# Antibody recognition of nitrogen regulatory protein P-II from Thiomicrorhabdus

Target, nitrogen regulatory protein P-II (possibly one domain of it): MPVVTHDEKVIQIITSSSLESRLIDTFEKIGITGYTAFNVRGNGDSGIQDSHIDADTNILLMIVTNPESYVRLMEALNKYKRRGQHLMVFSMNTEVLS

Starting antibody Fv, heavy and light chains each numbered sequentially: VH: DVQLKQSGSSLVQPSQSLSVTCTVSGFSLSSNGIHWVRQSPGKGLEWLGVIYKSGKTDYNAAFISRLSITKDNSKSQVFFKMNSLQARDTAIYYCARWTQPPLPSSWDVYWGQGTSVTVSS VL: DIQVTQTPSSLSASLGGKVTITCKTSQDIYGLIAWYQHKPGKGPRLLIHYTSKLQPGIPSRFSGSGSGRDYSFSISNLEPEDIATYYCLQYLLGYTFGGGTKLEIK

Here is the predicted structure of the unmutated complex.
Amino acid sequence: MPVVTHDEKVIQIITSSSLESRLIDTFEKIGITGYTAFNVRGNGDSGIQDSHIDADTNILLMIVTNPESYVRLMEALNKYKRRGQHLMVFSMNTEVLS
Amino acid sequence: DVQLKQSGSSLVQPSQSLSVTCTVSGFSLSSNGIHWVRQSPGKGLEWLGVIYKSGKTDYNAAFISRLSITKDNSKSQVFFKMNSLQARDTAIYYCARWTQPPLPSSWDVYWGQGTSVTVSS
Amino acid sequence: DIQVTQTPSSLSASLGGKVTITCKTSQDIYGLIAWYQHKPGKGPRLLIHYTSKLQPGIPSRFSGSGSGRDYSFSISNLEPEDIATYYCLQYLLGYTFGGGTKLEIK
Repeated sequence: MPVVTHDEKVIQIITSSSLESRLIDTFEKIGITGYTAFNVRGNGDSGIQDSHIDADTNILLMIVTNPESYVRLMEALNKYKRRGQHLMVFSMNTEVLS
Repeated sequence: DVQLKQSGSSLVQPSQSLSVTCTVSGFSLSSNGIHWVRQSPGKGLEWLGVIYKSGKTDYNAAFISRLSITKDNSKSQVFFKMNSLQARDTAIYYCARWTQPPLPSSWDVYWGQGTSVTVSS
Repeated sequence: DIQVTQTPSSLSASLGGKVTITCKTSQDIYGLIAWYQHKPGKGPRLLIHYTSKLQPGIPSRFSGSGSGRDYSFSISNLEPEDIATYYCLQYLLGYTFGGGTKLEIK
């Protein structure tokens, strides 16, 4: 069988676990059906070492999605950042095995 | 086959409420959201709101104080209610399913047949 | 709220001709615009999504373009079946239809 791929985006969001439910609601509104969540530890360059890393969990949410949903998600996340939420967001181009 | 069938046309007196039932087949409300749109002579198409698969809703800000969308997944029915109708609410009201399939792809878009609503003067 | 201004509100054109309809948005929508055809007695018909992507079964004489806040929709080789009202729809944040363009063929 020939290998068939299609181009998608991987979006990774590192933030406080306190935002997880709001982010999942946003995913639903955009039509994102799947994500993977990881409990993570890290030291951010936001200068928030007074953050509650030992008392609260940070999460990484990983989403693979199509370009239309990617644009909608990135804009929604940008609004979170403009409203003062602390999010590290990055994306990568990827090929998904069909 | 995907279908959305709406309850029939109605004549509504001013200040009364509109209720429209959208009955779906060929897909599940537990996996799909349903949008509501109206077409009026004065404003054309207007998006009114959506009920998501989870049962959460979003409403157009202009309608949020008088609009309620609910559903019963087991009956495959979505219930649209709008209160305090006035003459400007005379329109054809549609329920619709629209989703984006995986890339590279097109939208899957299906519309109900429409429910004509006349608000008597 | 993203505001959408659609122009013109009506058009008259000859069979075989070409028309162009524009939508301007109050903020960048990054190409998240769709174009609908609406005929009396029928539900709206999606023609184009993501600025320029034709839905299956839509003839290539329908086209879309634009970026940022400025988007265009064109119909070439006009046919009698194209008599309808056309709407753009922004779907970046919520959903906002343009005011519509009624197309007549003379």

All structures and binding effects described here are computed, not measured, and may be wrong.

## Light-chain loops CDR-L1, CDR-L2 and CDR-L3

The first variant combines two light-chain substitutions, L32E in CDR-L1 and Y50R in CDR-L2. In silico, the pair should lower affinity for the target by a large margin, so the starting design remains the working design. Before the change, light Leu32 lies against target Glu68, Val71 and Arg72, while light Tyr50 rests on target Glu68. The variant's modelled pose is too uncertain to show what replaces these contacts. One likely factor is that Glu32 puts a charge where a nonpolar side chain met target Val71, but the two substitutions are not separated.

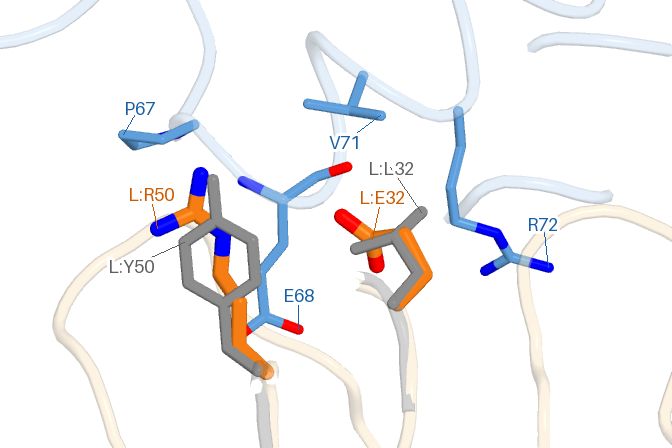
Light L32E and Y50R laid onto the earlier design's pose, with the old side chains in gray, the new ones in orange and target residues Pro67, Glu68, Val71 and Arg72 in blue. Throughout, dashed lines are the polar contacts of just the one model drawn; a bond that most other predictions lack is treated as absent in the text.

The next variant carries light L92R and light Y95M, both in CDR-L3. The effect of the pair on binding, judged against the working design, is a large predicted reduction, and neither substitution is kept. Light Leu92 normally lies against target Glu75, and light Tyr95 hydrogen-bonds to target Arg72. The new contacts cannot be read with confidence. Methionine has no hydroxyl group, so loss of the Tyr95 hydrogen bond may contribute. Arg92 has the opposite charge to target Glu75, yet that apparent match does not rescue the pair.

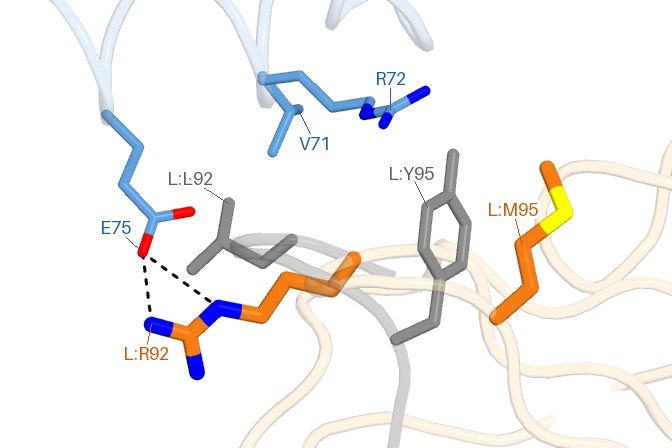
Light L92R and Y95M, shown with target residues Val71, Arg72 and Glu75.

## Heavy-chain CDR-H3 with light-chain CDR-L3

This variant joins heavy P102K in CDR-H3 to light L93Y in CDR-L3. For the pair, the model expects binding to rise, and both substitutions enter the working design. Heavy Pro102 has no steady target contact, and Lys102 makes only a slight one with target Glu8. Light position 93 changes more: Leu93 lies against target Glu75, whereas Tyr93 also hydrogen-bonds to Glu75 and reaches target Lys79. Nearby, light Tyr30 gains contact with target Glu75 and light Tyr91 with target Arg72, while light Leu32 loses target Glu68. Tyrosine's ability to combine packing with a polar contact probably suits this charged surface, although the pair does not isolate its share.

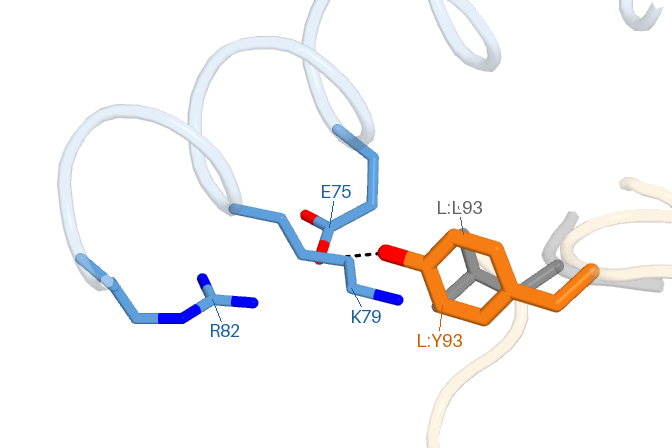
Light L93Y, shown with target residues Glu75, Lys79 and Arg82.

## Heavy-chain CDR-H2 with the light chain

Heavy Y52F in CDR-H2 is paired with light Y50A in CDR-L2. In silico, this variant's affinity declines relative to the working design, which stays unchanged. Heavy Phe52 keeps Tyr52's packing against target Glu28 and Lys29, and light Ala50 still touches target Glu68. Elsewhere, heavy Asp58 loses its salt bridge with target Lys29, and light Tyr91 no longer lies against target Arg72, though light Leu32 regains target Glu68. Alanine is much smaller than tyrosine, so reduced contact area at light position 50 is a plausible but unisolated cause.

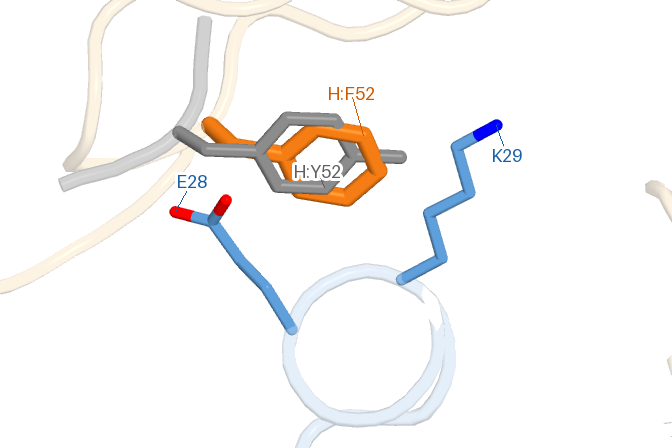
Heavy Y52F, shown with target residues Glu28 and Lys29.

Light Y50H and light Y91Q are tested together, in CDR-L2 and CDR-L3. The pair, within the binding region of the binder, is predicted to disfavor binding strongly, and the working design is retained. Light Tyr50 rests on target Glu68. Light Tyr91 does more: its side chain hydrogen-bonds to Glu68 and packs against Glu68 and Arg72, and its backbone hydrogen-bonds to Arg72. The variant's pose is too uncertain to trace the new contacts. Glutamine is polar but not aromatic, so it may not replace the tyrosine's packing.

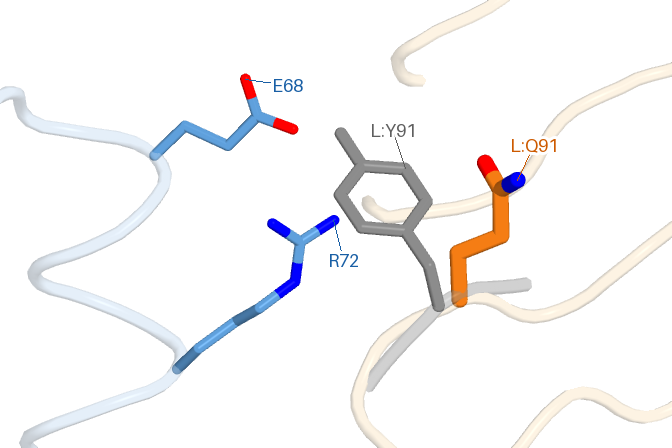
Light Y91Q, shown with target residues Glu68 and Arg72.

Here heavy D58E in CDR-H2 accompanies light H49K in the framework. The predicted consequence for complex formation with the target is a loss, and neither substitution is carried forward. Heavy Asp58 forms a salt bridge with target Lys29; Glu58 has the same charge but makes only slight contact. Light His49 hydrogen-bonds to target Glu68, and Lys49 replaces that with a salt bridge. Light Leu32 also gains packing against Glu68, and the light Tyr93 side chain hydrogen-bonds to the backbone of target Glu75. Against this, heavy Trp107 loses its hydrogen bond to Glu68 and light Tyr91 its packing on target Arg72. The new charge pairing seemingly fails to offset these losses.

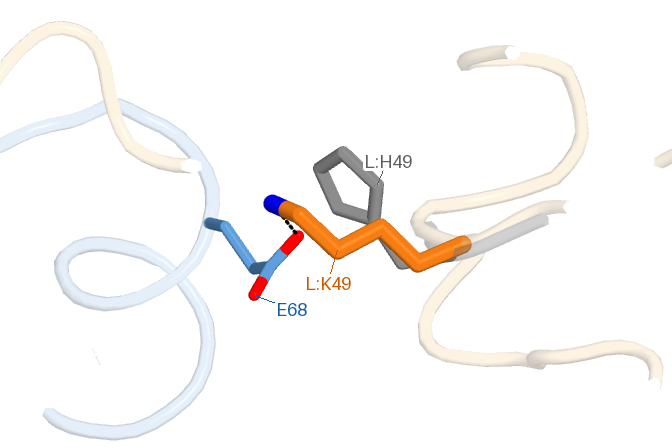
Light H49K, shown with target residue Glu68.

Heavy K53R and heavy S54R place adjacent arginines in CDR-H2. In silico, the pair should not appreciably alter affinity for the target, and the working design stands. Heavy Lys53 only grazes target Glu28 and Thr33, whereas Arg53 packs against Glu28, forms a salt bridge with it and adds a backbone hydrogen bond. Heavy Ser54 hydrogen-bonds to Glu28 through both side chain and backbone. Arg54 keeps the backbone bond, packs against Glu28 and forms salt bridges with target Asp25 and Glu28. Repulsion between the two arginines might offset these additions, but the contacts themselves do not explain the absence of a gain.

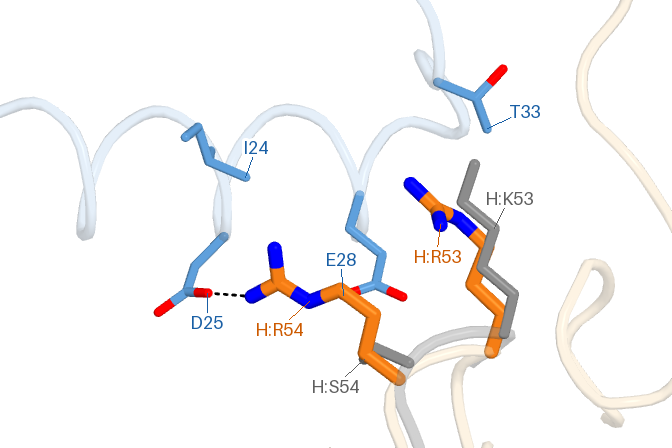
Heavy S54R and K53R, shown with target residues Ile24, Asp25, Glu28 and Thr33.

Light Y50W and light Y91W put tryptophan in both CDR-L2 and CDR-L3. The effect of the pair on binding, judged against the working design, is a predicted reduction, so both tyrosines stay. Light Trp50 extends its packing from target Glu68 to Pro67. Light Trp91 keeps the packing against target Glu68 and Arg72 and the backbone hydrogen bond to Arg72, but loses the side-chain hydrogen bond to Glu68. Light Leu92 gains contact with Arg72, while light Tyr30 loses target Glu75. Larger aromatic surface apparently does not compensate for the missing tyrosine hydroxyls.

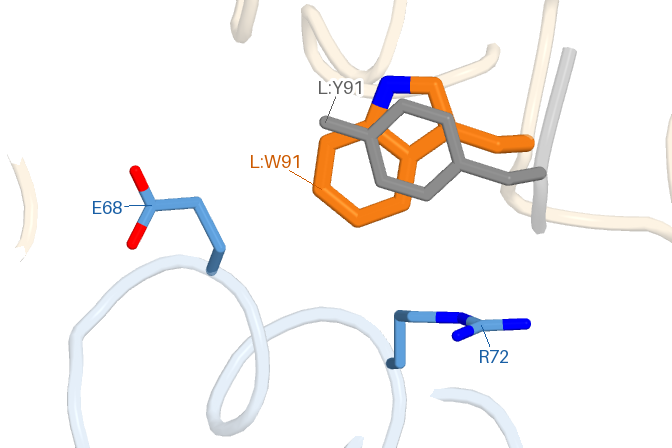
Light Y91W, shown with target residues Glu68 and Arg72.

Heavy K53P in CDR-H2 is combined with light Y30K in CDR-L1. For this pair, the model expects binding to rise, and both substitutions join the working design. Heavy Lys53 makes little contact with target Glu28 and Thr33; Pro53 packs against Glu28. Light Lys30 keeps Tyr30's contacts with target Val71 and Glu75, although light Tyr93 loses target Lys79. Lysine's positive charge near Glu75 may help, but no salt bridge is modelled and the two contributions remain unseparated.

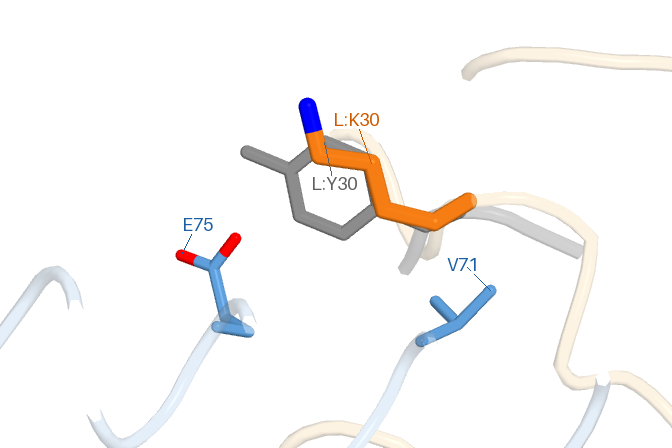
Light Y30K, shown with target residues Val71 and Glu75.

## Heavy-chain CDR-H3 and its neighboring loops

Heavy P104G in CDR-H3 and light L32I in CDR-L1 form the next variant. In silico, its affinity improves over the working design, which now takes up both substitutions. Heavy Pro104 has no steady target contact, while Gly104 lightly meets target His6, Glu8 and Asn66. Light Ile32 keeps Leu32's packing against target Val71 and Arg72 but gives up Glu68. Around them, heavy Gln100 gains a hydrogen bond to target Ser69 and heavy Trp107 packs against Glu68, while the heavy Pro101 backbone loses its hydrogen bond to Asn66. Isoleucine preserves a nonpolar side chain beside Val71, which may be why this change is tolerated; the source of the gain is not isolated.

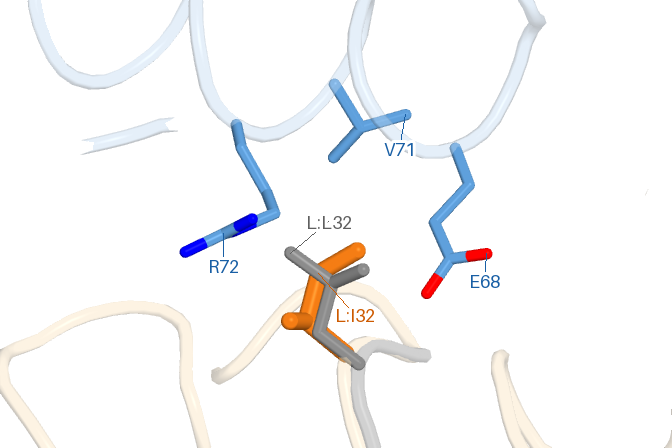
Light L32I, shown with target residues Glu68, Val71 and Arg72.

Heavy Y52E in CDR-H2 meets light Y91V in CDR-L3. This pair, within the binding region of the binder, is predicted to disfavor binding strongly, and the working design is unchanged. Heavy Glu52 still touches target Glu28 but loses Lys29, and heavy Asp58 loses its salt bridge with Lys29. Light Val91 retains only the backbone hydrogen bond to target Arg72, without Tyr91's side-chain contacts to Glu68 and Arg72. Placing a negative side chain against Glu28 is probably unfavorable, but the loss cannot be divided between the substitutions.

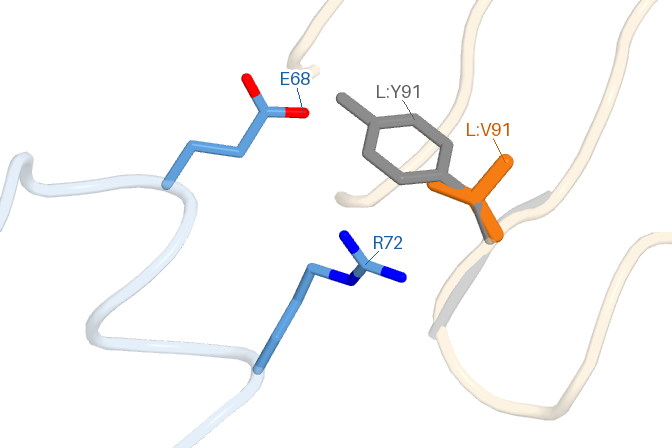
Light Y91V, shown with target residues Glu68 and Arg72.

Heavy P53K in CDR-H2 and heavy L103S in CDR-H3 are changed together. The predicted consequence for complex formation with the target is no clear difference, and neither is adopted. Heavy Lys53 keeps Pro53's packing against target Glu28 and adds a backbone hydrogen bond to it. Heavy Leu103 packs against target His6, Val96 and Ser98, whereas the small, polar Ser103 only brushes Asn66. The contacts do not show whether that lost packing matters little or is offset at position 53.

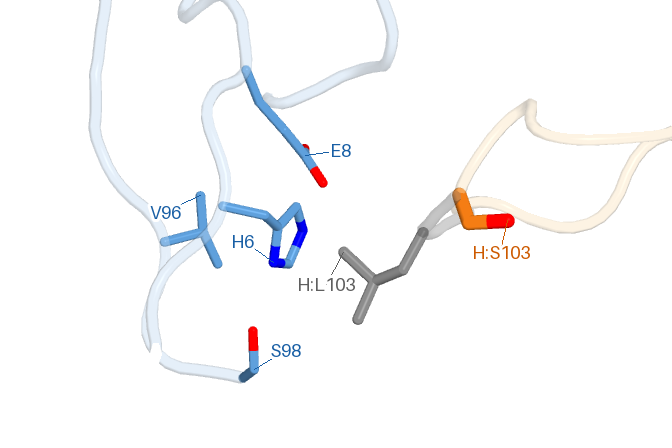
Heavy L103S, shown with target residues His6, Glu8, Val96 and Ser98.

Heavy S54D in CDR-H2 is joined by light L92F in CDR-L3. In silico, the pair should lower affinity for the target substantially, and the working design holds its place. Heavy Asp54 keeps the backbone hydrogen bond to target Glu28 and packs against it, but its negative charge sits close to both Asp25 and Glu28. Light Phe92 retains target Glu75 and loses Arg72. Heavy Tyr52 also loses Glu28, heavy Lys56 its packing on Asp25, and light Tyr93 its hydrogen bond to Glu75. A few new contacts form in CDR-H3, and Tyr93 regains target Lys79. Charge repulsion around Asp54 is a likely contributor.

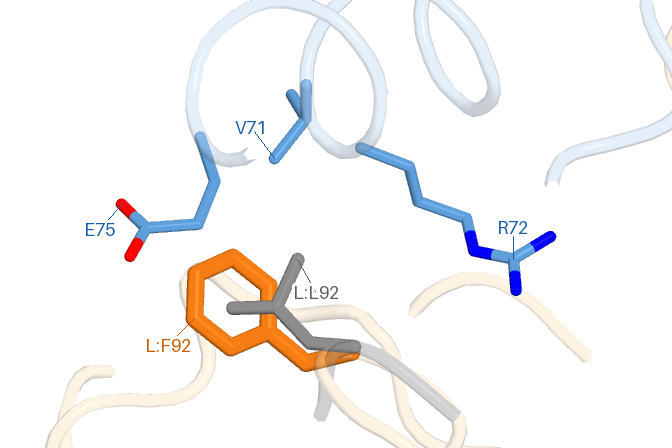
Light L92F, shown with target residues Val71, Arg72 and Glu75.

Heavy Y52F and light Y93F each remove a tyrosine hydroxyl. The effect of the pair on binding, judged against the working design, is predicted to be neutral, so the tyrosines remain. Heavy Phe52 keeps the packing against target Glu28 and Lys29. Light Phe93 loses the hydrogen bond to target Glu75 but spreads its packing over Glu75, Ala76 and Lys79. Heavy Asp58 loses its salt bridge with Lys29 and heavy Gln100 its hydrogen bond to target Ser69. The broader nonpolar packing of Phe93 may offset some of these losses.

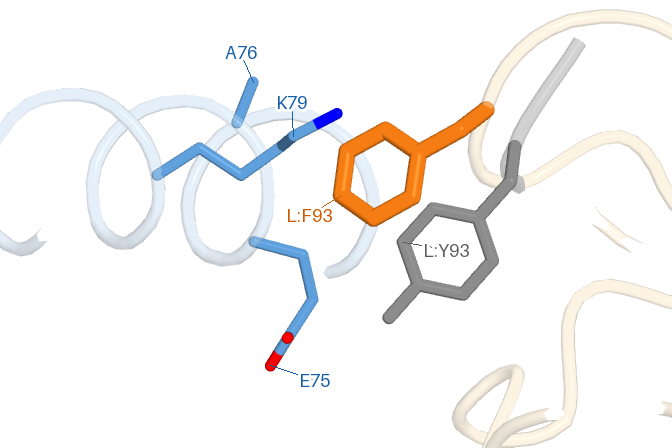
Light Y93F, shown with target residues Glu75, Ala76 and Lys79.

Heavy D58E and heavy L103N alter CDR-H2 and CDR-H3. For the pair, the model expects binding to hold, and the working design is kept. Heavy Glu58 makes only slight contact with target Lys29 in place of Asp58's salt bridge. Heavy Asn103 merely brushes target Asn66, losing Leu103's packing against His6, Val96 and Ser98. The contacts alone would suggest a cost, and they do not explain why none is predicted.

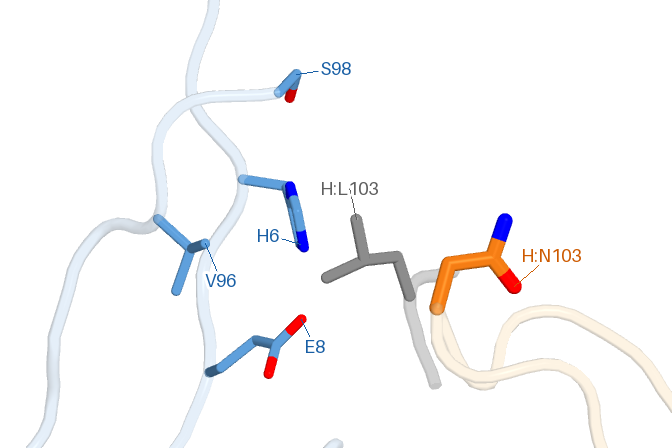
Heavy L103N, shown with target residues His6, Glu8, Val96 and Ser98.

## The complete interface

The best design overall is the working design with heavy K53P, P102K and P104G and light Y30K, L32I and L93Y. Its predicted affinity is far better than that of the starting antibody.

Final design: VH: DVQLKQSGSSLVQPSQSLSVTCTVSGFSLSSNGIHWVRQSPGKGLEWLGVIYPSGKTDYNAAFISRLSITKDNSKSQVFFKMNSLQARDTAIYYCARWTQPKLGSSWDVYWGQGTSVTVSS VL: DIQVTQTPSSLSASLGGKVTITCKTSQDIKGIIAWYQHKPGKGPRLLIHYTSKLQPGIPSRFSGSGSGRDYSFSISNLEPEDIATYYCLQYLYGYTFGGGTKLEIK

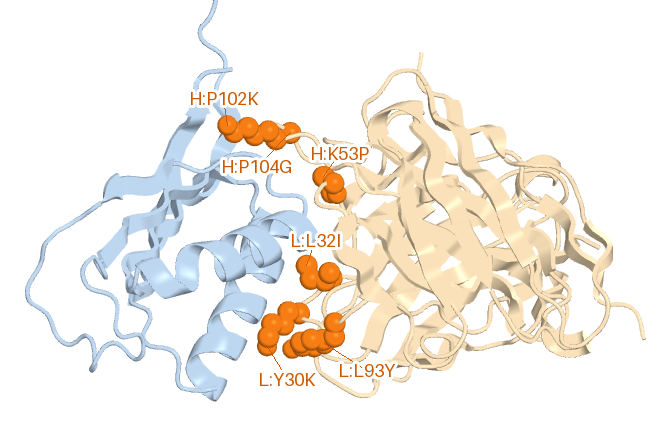
The whole final complex, with the target in pale blue, the binder in pale orange and the side chains that differ from the start as orange spheres.

## What this target wants from a binder

The predictions favor a light chain that combines aromatic, polar and nonpolar side chains along target Glu68, Val71, Arg72 and Glu75. Tyrosine is the safest choice at light position 91, where glutamine, tryptophan and valine all accompany losses. Tyr50 also looks worth keeping, though every replacement there is tested beside another change. Light Leu92 and Tyr95 are best left alone on similarly limited evidence. Position 32 favors a nonpolar residue, with isoleucine acceptable and glutamate suspect. Lysine at 30 and tyrosine at 93 occur in improved pairs, while phenylalanine at 93 appears tolerable.

On the heavy chain, CDR-H2 faces acidic target residues Asp25 and Glu28, with Lys29 alongside. Added negative charge at positions 52 or 54 is best avoided. Serine at 54 works, but extra arginines bring no predicted gain. Phenylalanine at 52 gives mixed results, as does glutamate at 58, so neither tyrosine nor aspartate is proven essential there. Proline at 53 belongs to an improved pair without being shown to be necessary.

In CDR-H3, Leu103 fills a contact with target His6, Val96 and Ser98, yet polar replacements are predicted to be neutral in combination. Glycine at 104 is compatible with improvement. The broader lesson is that adding contacts or matching charges does not reliably improve predicted binding; preserving the tyrosine-rich light-chain surface and avoiding acidic side chains near Asp25 and Glu28 are better-supported priorities.